User: My antibody Fv covers a lysine-rich surface of short helices, loops and neighbouring strands on the SUEL-type lectin domain of Arabidopsis thaliana beta-galactosidase 13.

Target: DDVHLTANLKCSGTKKISAVEFASFGNPNGTCGNFTLGSCNAPVSKKVVEKYCLGKAECVIPVNKSTFEQDKKDSCPKVEKKLAVQVKCG

Starting Fv: VH: EVQLVQSGAEVKKPGESLKISCKGSGYSSTVTIDGWVRQMPGKGLEWMGMIFLNVGTEYYSEKFKVQVTISADKSISTAYLQWSSLKASDTAMYYCARDVLSEEPDETYWGQGTLVTVSS VL: DIVMTQTPLSLSVTPGQPASISCRSSQSLLNSDGYNKLHWYLQKPGQSPQLLIYEASNRFSGVPDRFSGSGSGTDFTLKISRVEAEDVGVYYCMQDRFPEETFGQGTKVEIK

A model of the two together, with the target as the first chain:
Amino acid sequence: DDVHLTANLKCSGTKKISAVEFASFGNPNGTCGNFTLGSCNAPVSKKVVEKYCLGKAECVIPVNKSTFEQDKKDSCPKVEKKLAVQVKCG
Amino acid sequence: EVQLVQSGAEVKKPGESLKISCKGSGYSSTVTIDGWVRQMPGKGLEWMGMIFLNVGTEYYSEKFKVQVTISADKSISTAYLQWSSLKASDTAMYYCARDVLSEEPDETYWGQGTLVTVSS
Amino acid sequence: DIVMTQTPLSLSVTPGQPASISCRSSQSLLNSDGYNKLHWYLQKPGQSPQLLIYEASNRFSGVPDRFSGSGSGTDFTLKISRVEAEDVGVYYCMQDRFPEETFGQGTKVEIK
């Protein structure tokens, strides 16, 4: 995986990430506020993002298979993977 | 059967380095996170930090941030806790606790503990 | 940091009687998936901590049904309906909603 690809999330002011409203590593659809799952979704995407980000003002998530999947368990090997994340700050 | 096996007890002198290990087996392929927990004699459990085994990203409790290093070798499902210079106050039992993330409720497994004794 | 407060810190129980332990967190442990990320562990003398209750109210495999957990948000309770000799040890609540996982101070349960 590309170790240079990251997702950077940051809350303004003194706020911290209070919830992960959407997270999908795979082929999610839509744009901010309107994300939906695609046909391919790493099942633990939300839990992984929560472990990186909840309670923090800022978090950096590596966007790669190693972060979201075990190497042997890629059920969508022909899909170019991306990460969509939406958080709530509070 | 899931097992976490920690390295054996250590008796060290102040100023010495130490690296203890926690090797896991028996769980299905998934995202795993290894945490380290200290228990000083007669005291409660203190979370020290964690590492995402697959990628090596570390996160430390502020109390332990500069005192220890957590590392991993994912090829053998092993996490490490390391001191560069031990102090007598590091005498404690050290547990690894490993989270196995899944679509179901997460499962956490504990190692048997590694007793570290630091005395002159 | 999340502060986890257990009460009482020590509990002496006559065999066969109920016991109740409270855990309060400084922030809500109710996650957006609807589950409380609050867990109960028992550390028996000389042993590693062992999971009893996960996500506030679910008994872990093999845990007797005399153990039950309840609560949501910031206030949680572990109950033992009839304390037995094998239940002696220190009980900890633990949160893993936030990355810096946190234990309560522990409640030592003894048989009197």

What holds them together?

Advisor: Structures and outcomes here are all predictions, which experiments might not bear out. Binder residues carry HC or LC for heavy or light chain, target residues have no prefix, and numbering is sequential along each chain.

HC V31 rests against hydrophobic V44, V48 and F68. HC D106 forms a salt bridge with K47, while HC D99 and LC E101 pair with K51.

User: What do HC I33->Y, HC F52->I and LC F98->D do? The original residues touch K51, K51/Y52 and L54/G55, respectively.

Advisor: Predicted affinity falls sharply against the start, which remains the current lead. No reliable pose emerges, so contacts cannot explain why.

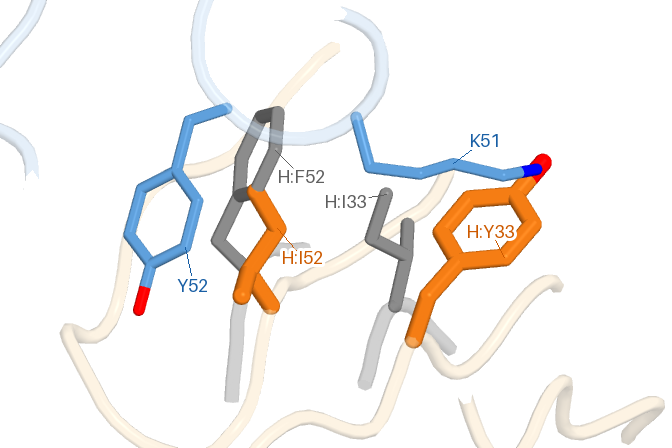
HC F52->I and HC I33->Y near K51 and Y52, with the old binder overlaid on the new pose, old side chains gray, new orange and target blue. In every panel, a dashed line is a polar contact in that particular model; only those that persist from model to model count as bonds in the text.

User: How about HC V31->Y at the hydrophobic patch, with LC F98->T beside L54 and G55?

Advisor: Predicted binding is much weaker. The binder's placement is uncertain, though tyrosine may be too bulky for the patch.

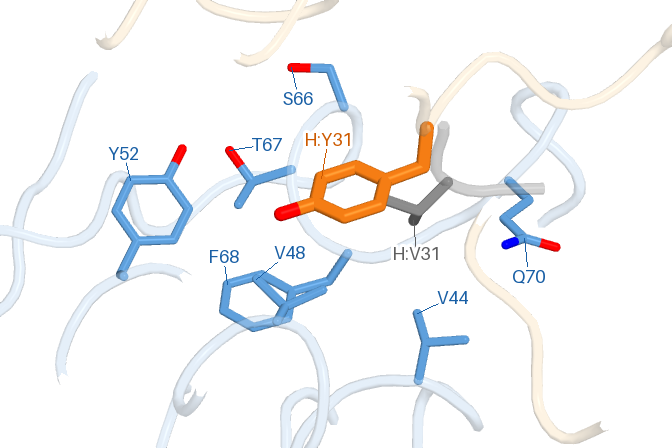
HC V31->Y among V44, V48 and F68.

User: HC T30 hydrogen-bonds to Q70 through its backbone, and HC N54 also bonds to Q70. What about HC T30->G with HC N54->G?

Advisor: This pair is predicted to boost binding and becomes the current lead. Both glycines only graze Q70, but the HC T32 backbone now bonds to it, while HC D99 loses its salt bridge. Added flexibility may let the loops settle differently.

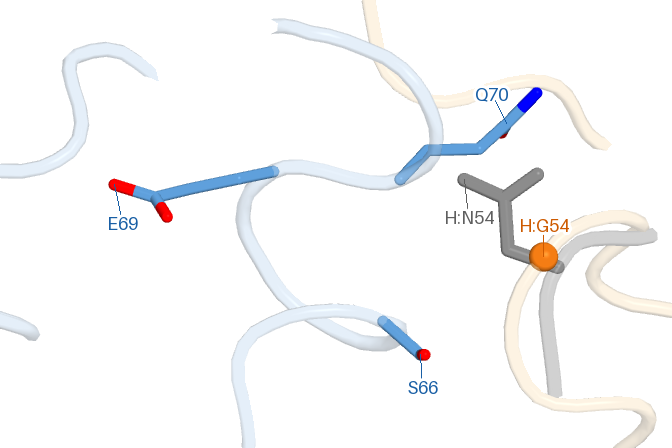
HC N54->G beside S66, E69 and Q70.

User: And HC G54->R, near S66 and Q70, with LC S32->T, where serine bonds to K46?

Advisor: Predicted affinity holds steady, so neither is kept. Arginine contacts S66, Q70 and the E69 backbone, and threonine retains K46. Losing the HC T32 backbone bond may offset the gains.

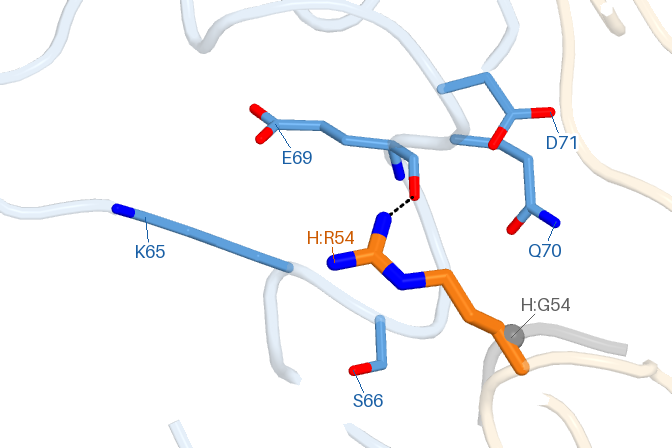
HC G54->R near S66, E69 and Q70.

User: What of HC T32->I, at that Q70 contact, with LC F98->Q over L54 and G55?

Advisor: Predicted binding is similar, and the lead stays. Isoleucine preserves the backbone bond and glutamine touches G55, suggesting the aromatic ring is dispensable.

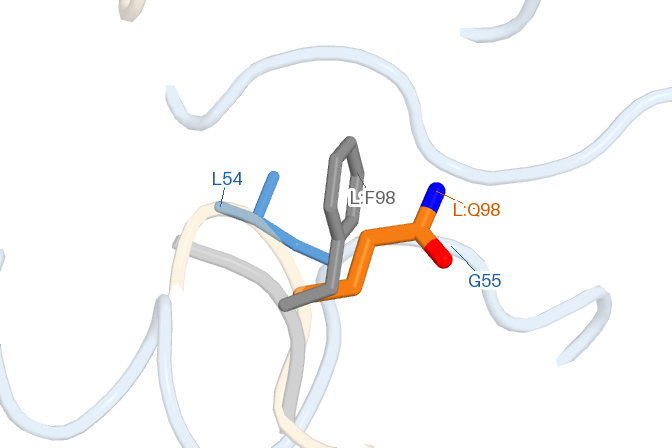
LC F98->Q beside L54 and G55.

User: Consider HC G30->S, LC P99->L and LC E100->P. Glycine grazes Q70, proline meets K51, L54 and K56, and glutamate has no lasting contact.

Advisor: Predicted affinity decreases. Backbone bonds form to Q70 and L54, but HC V31 loses its whole hydrophobic patch, which may cost more.

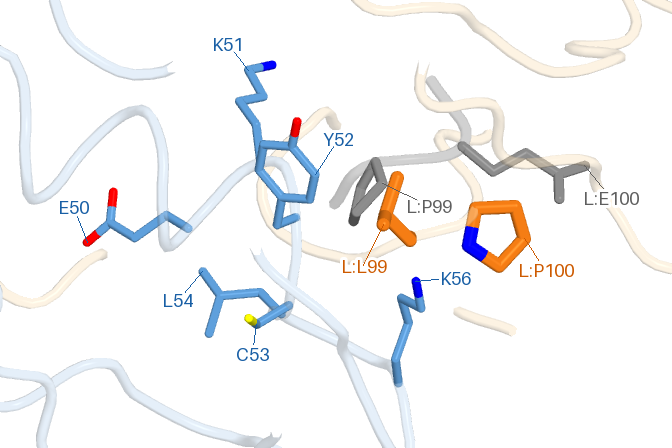
LC P99->L and LC E100->P near K51, L54 and K56.

User: HC L101 touches V44, and the HC S102 backbone bonds to K47. What follows from HC L101->V and HC S102->D?

Advisor: They are predicted to diminish binding. Both contacts survive, but HC V31 loses V44 and V48, and HC F52 loses K51, so poorer packing nearby is a plausible cause.

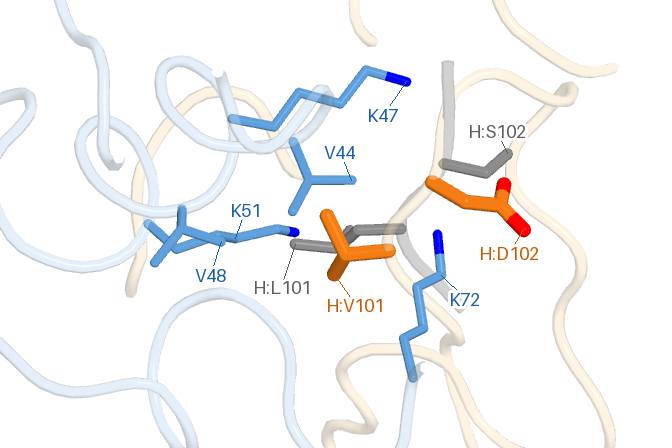
HC L101->V and HC S102->D around V44 and K47.

User: What about HC L53->I, which skims Q70, and HC V100->I, which lacks a steady partner?

Advisor: Predicted affinity hardly moves, and the lead stands. Neither isoleucine adds contact, probably because both positions are peripheral.

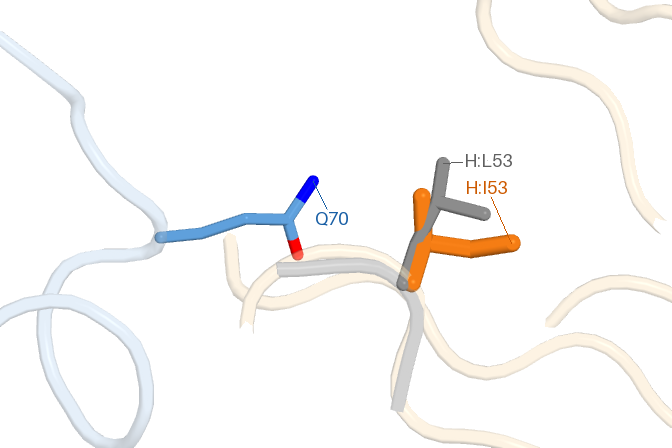
HC L53->I beside Q70.

User: Suppose HC E103->I, against P43, joins LC S32->W, at the K46 hydrogen bond.

Advisor: Predicted binding is weaker. Isoleucine retains P43, while tryptophan trades the K46 bond for contact with A19 and E21. LC D33 approaches E50 and LC K37 approaches K47, so like-charge repulsion may contribute.

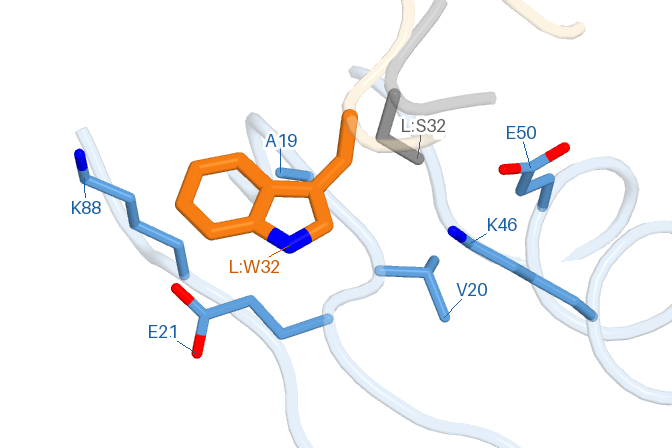
LC S32->W near A19, E21 and K46.

User: And HC I33->Y, against K51, with HC V55->Y, against P62, S66 and T67?

Advisor: Predicted affinity is about level, leaving the lead in place. HC Y33 hydrogen-bonds to K51 and HC Y55 also reaches V3 and N64, but contacts lost elsewhere with V44 and S18 may cancel the benefit.

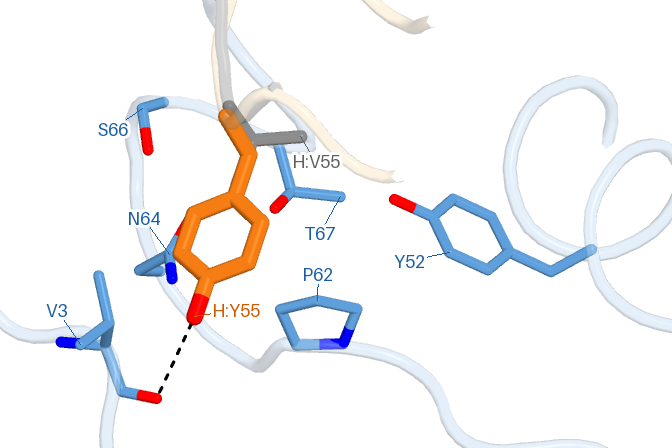
HC V55->Y among V3, P62, N64, S66 and T67.

User: Another candidate combines HC S102->T, HC P105->R and LC F98->Q. Serine's backbone bonds to K47, proline has no stable contact, and phenylalanine covers L54 and G55.

Advisor: Predicted affinity rises slightly, making this the current lead. Threonine keeps the backbone bond, arginine finds no steady partner, and glutamine touches G55. These contacts do not explain the gain.

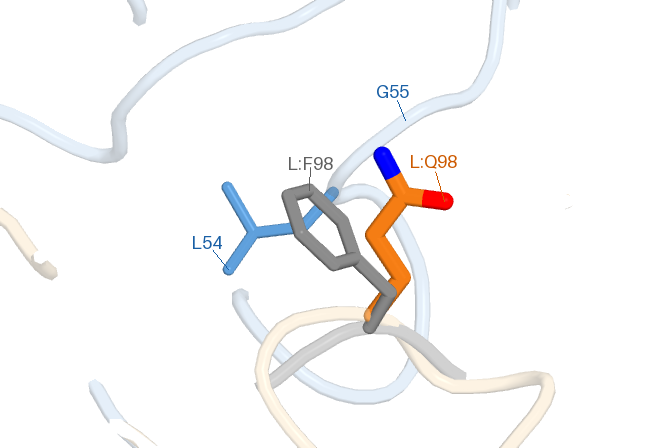
LC F98->Q next to L54 and G55.

User: What about HC T32->N, HC D106->Q and LC N31->Y, whose present partners are Q70, K47 and E50?

Advisor: Predicted affinity falls. The Q70 and E50 bonds persist and tyrosine adds contacts, but HC Q106 bonds to K51 instead of K47. Losing that salt bridge may be the main cost.

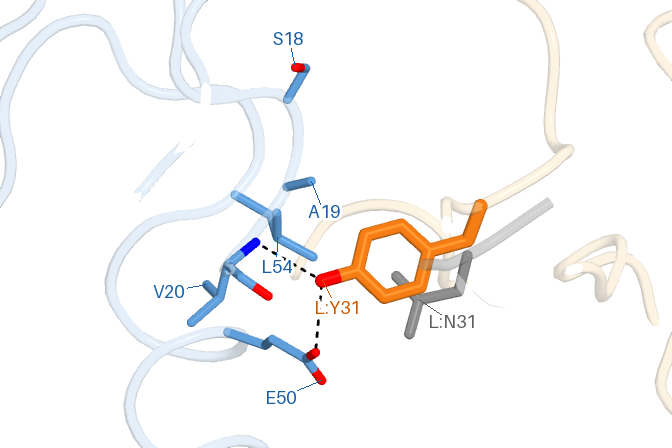
LC N31->Y near A19, V20, E50 and L54.

User: HC T57 hydrogen-bonds to Y52, and LC R97 to the S18 backbone. How do HC T57->V and LC R97->L fare?

Advisor: Predicted binding is essentially unchanged, and neither carries forward. Valine still leans on Y52 and leucine brushes L54. Both hydrogen bonds vanish, suggesting they are not essential.

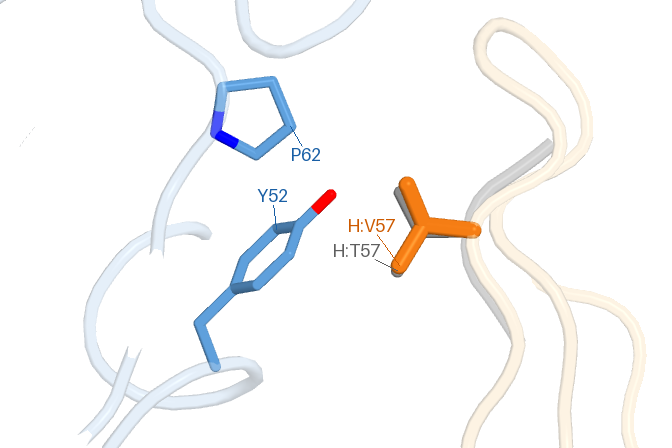
HC T57->V beside Y52 and P62.

User: Take HC T102->W and HC D106->W, both at K47, plus LC N31->K at E50.

Advisor: These are predicted to diminish binding greatly. There is no trustworthy pose, but removing an acid beside K47 and placing lysine near E50 could spoil the charge match.

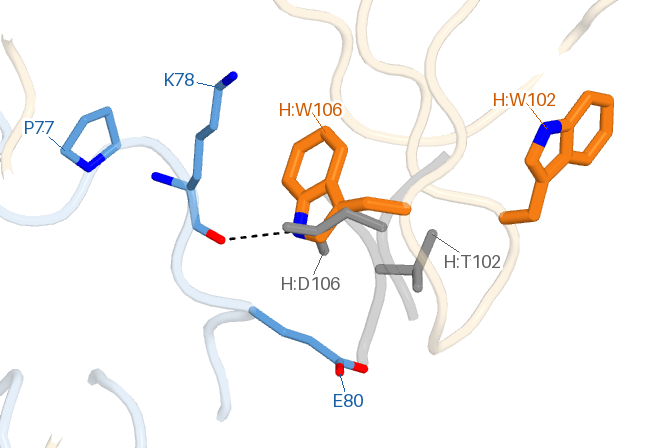
HC D106->W and HC T102->W with P77, K78 and E80, the old binder overlaid on the new pose.

User: What about HC S29->Y, HC V31->Y and HC T57->H? Serine grazes K72, valine occupies the hydrophobic patch, and threonine bonds to Y52.

Advisor: Predicted affinity decreases steeply. The new residues keep those partners, and HC Y31 adds T67 and Q70. However, HC T32 loses its backbone bond to Q70 and HC V55 loses T67, so the larger ring may displace its neighbours.

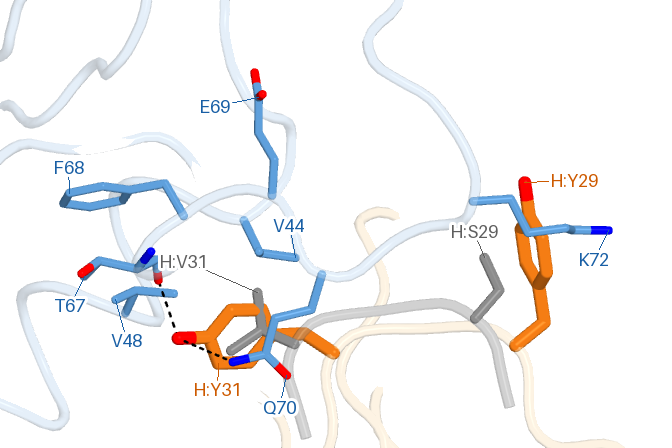
HC V31->Y and HC S29->Y near V44, V48, F68, Q70 and K72.

User: And HC M50->A, which skims K51, with LC P99->H, which lies against K51 and L54?

Advisor: Predicted binding is slightly stronger, and this candidate becomes the current lead. Histidine bonds to the backbones of K51, Y52 and L54, and LC D96 gains a salt bridge to K51. Alanine makes no steady contact but may free up room.

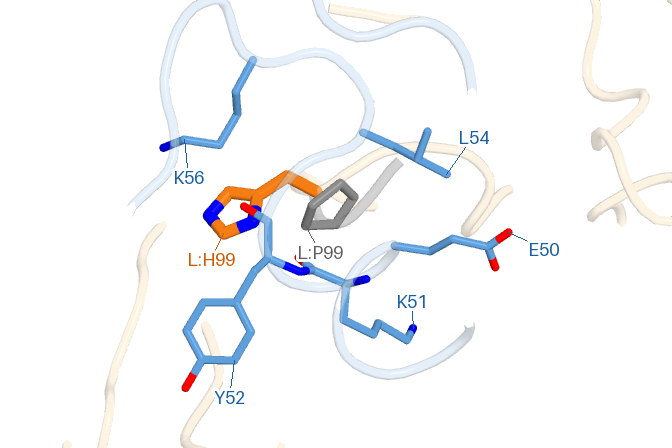
LC P99->H among K51, Y52, L54 and K56.

User: What if LC H99->P reverses that mutation, alongside HC S28->T, whose backbone bonds to K72, and HC T108->Y, which has no regular partner?

Advisor: Predicted affinity stays much the same, so the lead is retained. Histidine's bonds and the LC D96 bridge disappear, while HC K74 pairs with D1. Histidine therefore cannot confidently take credit for the earlier gain.

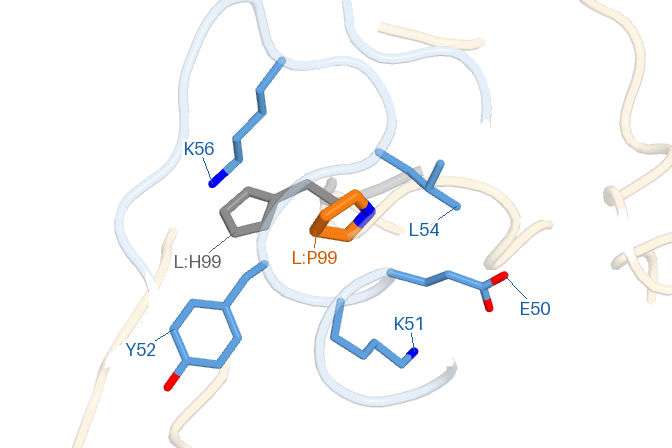
LC H99->P near K51, Y52 and L54.

User: How about HC T32->S at Q70, with HC E104->W and HC D106->R, both bonded to K47?

Advisor: Predicted binding is far weaker. Serine and tryptophan merely brush their partners, and arginine makes no lasting contact. Reversing the charge beside K47 probably contributes.

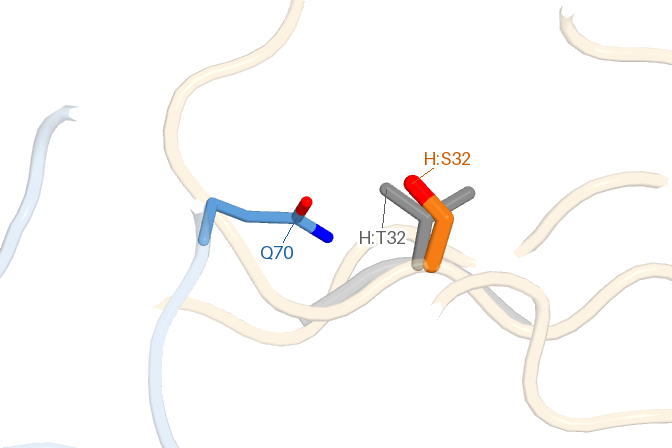
HC T32->S beside Q70.

User: And HC I33->W, against K51, with HC D106->Y, at the K47 salt bridge?

Advisor: Predicted affinity falls a long way. Tryptophan still meets K51, but tyrosine leaves K47, and HC V31 loses V44 and V48. Weakening both anchors is the likely reason.

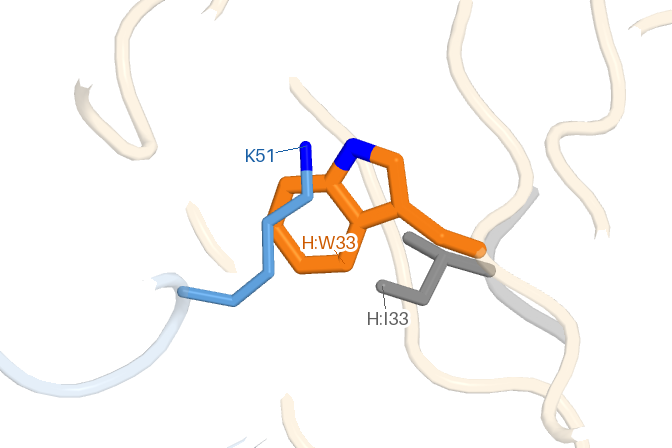
HC I33->W beside K51.

User: Which candidate is best overall, and what does this target want?

Advisor: The best carries HC T30->G, HC M50->A, HC N54->G, HC S102->T, HC P105->R, LC F98->Q and LC P99->H. Its predicted binding is far stronger than the start's, with a confidently modelled interface.

Final Fv: VH: EVQLVQSGAEVKKPGESLKISCKGSGYSSGVTIDGWVRQMPGKGLEWMGAIFLGVGTEYYSEKFKVQVTISADKSISTAYLQWSSLKASDTAMYYCARDVLTEERDETYWGQGTLVTVSS VL: DIVMTQTPLSLSVTPGQPASISCRSSQSLLNSDGYNKLHWYLQKPGQSPQLLIYEASNRFSGVPDRFSGSGSGTDFTLKISRVEAEDVGVYYCMQDRQHEETFGQGTKVEIK

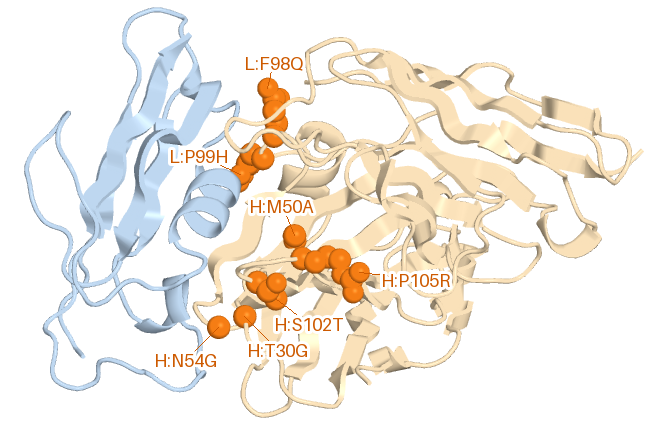
The whole final complex, with the target pale blue, the binder pale orange and side chains changed from the start as orange spheres.

The predictions favor a compact hydrophobic residue at HC 31 against V44, V48 and F68, and acids facing the lysines: HC D106 for K47, and LC D96 and LC E101 for K51. HC I33, HC F52 and HC L101 supply nonpolar packing around K51. Backbone bonds from HC T32 to Q70, and from HC T102 and HC E104 to K47, complete the core. Glycines at HC 30 and HC 54 are favored as a pair, as, more modestly, are HC A50 and LC H99.

They disfavor tyrosine at HC 31, replacing HC D106, and bringing like charges together, although each appears only alongside other mutations. Extra contacts at the rim seem to count for less than preserving the hydrophobic patch and the K47 salt bridge.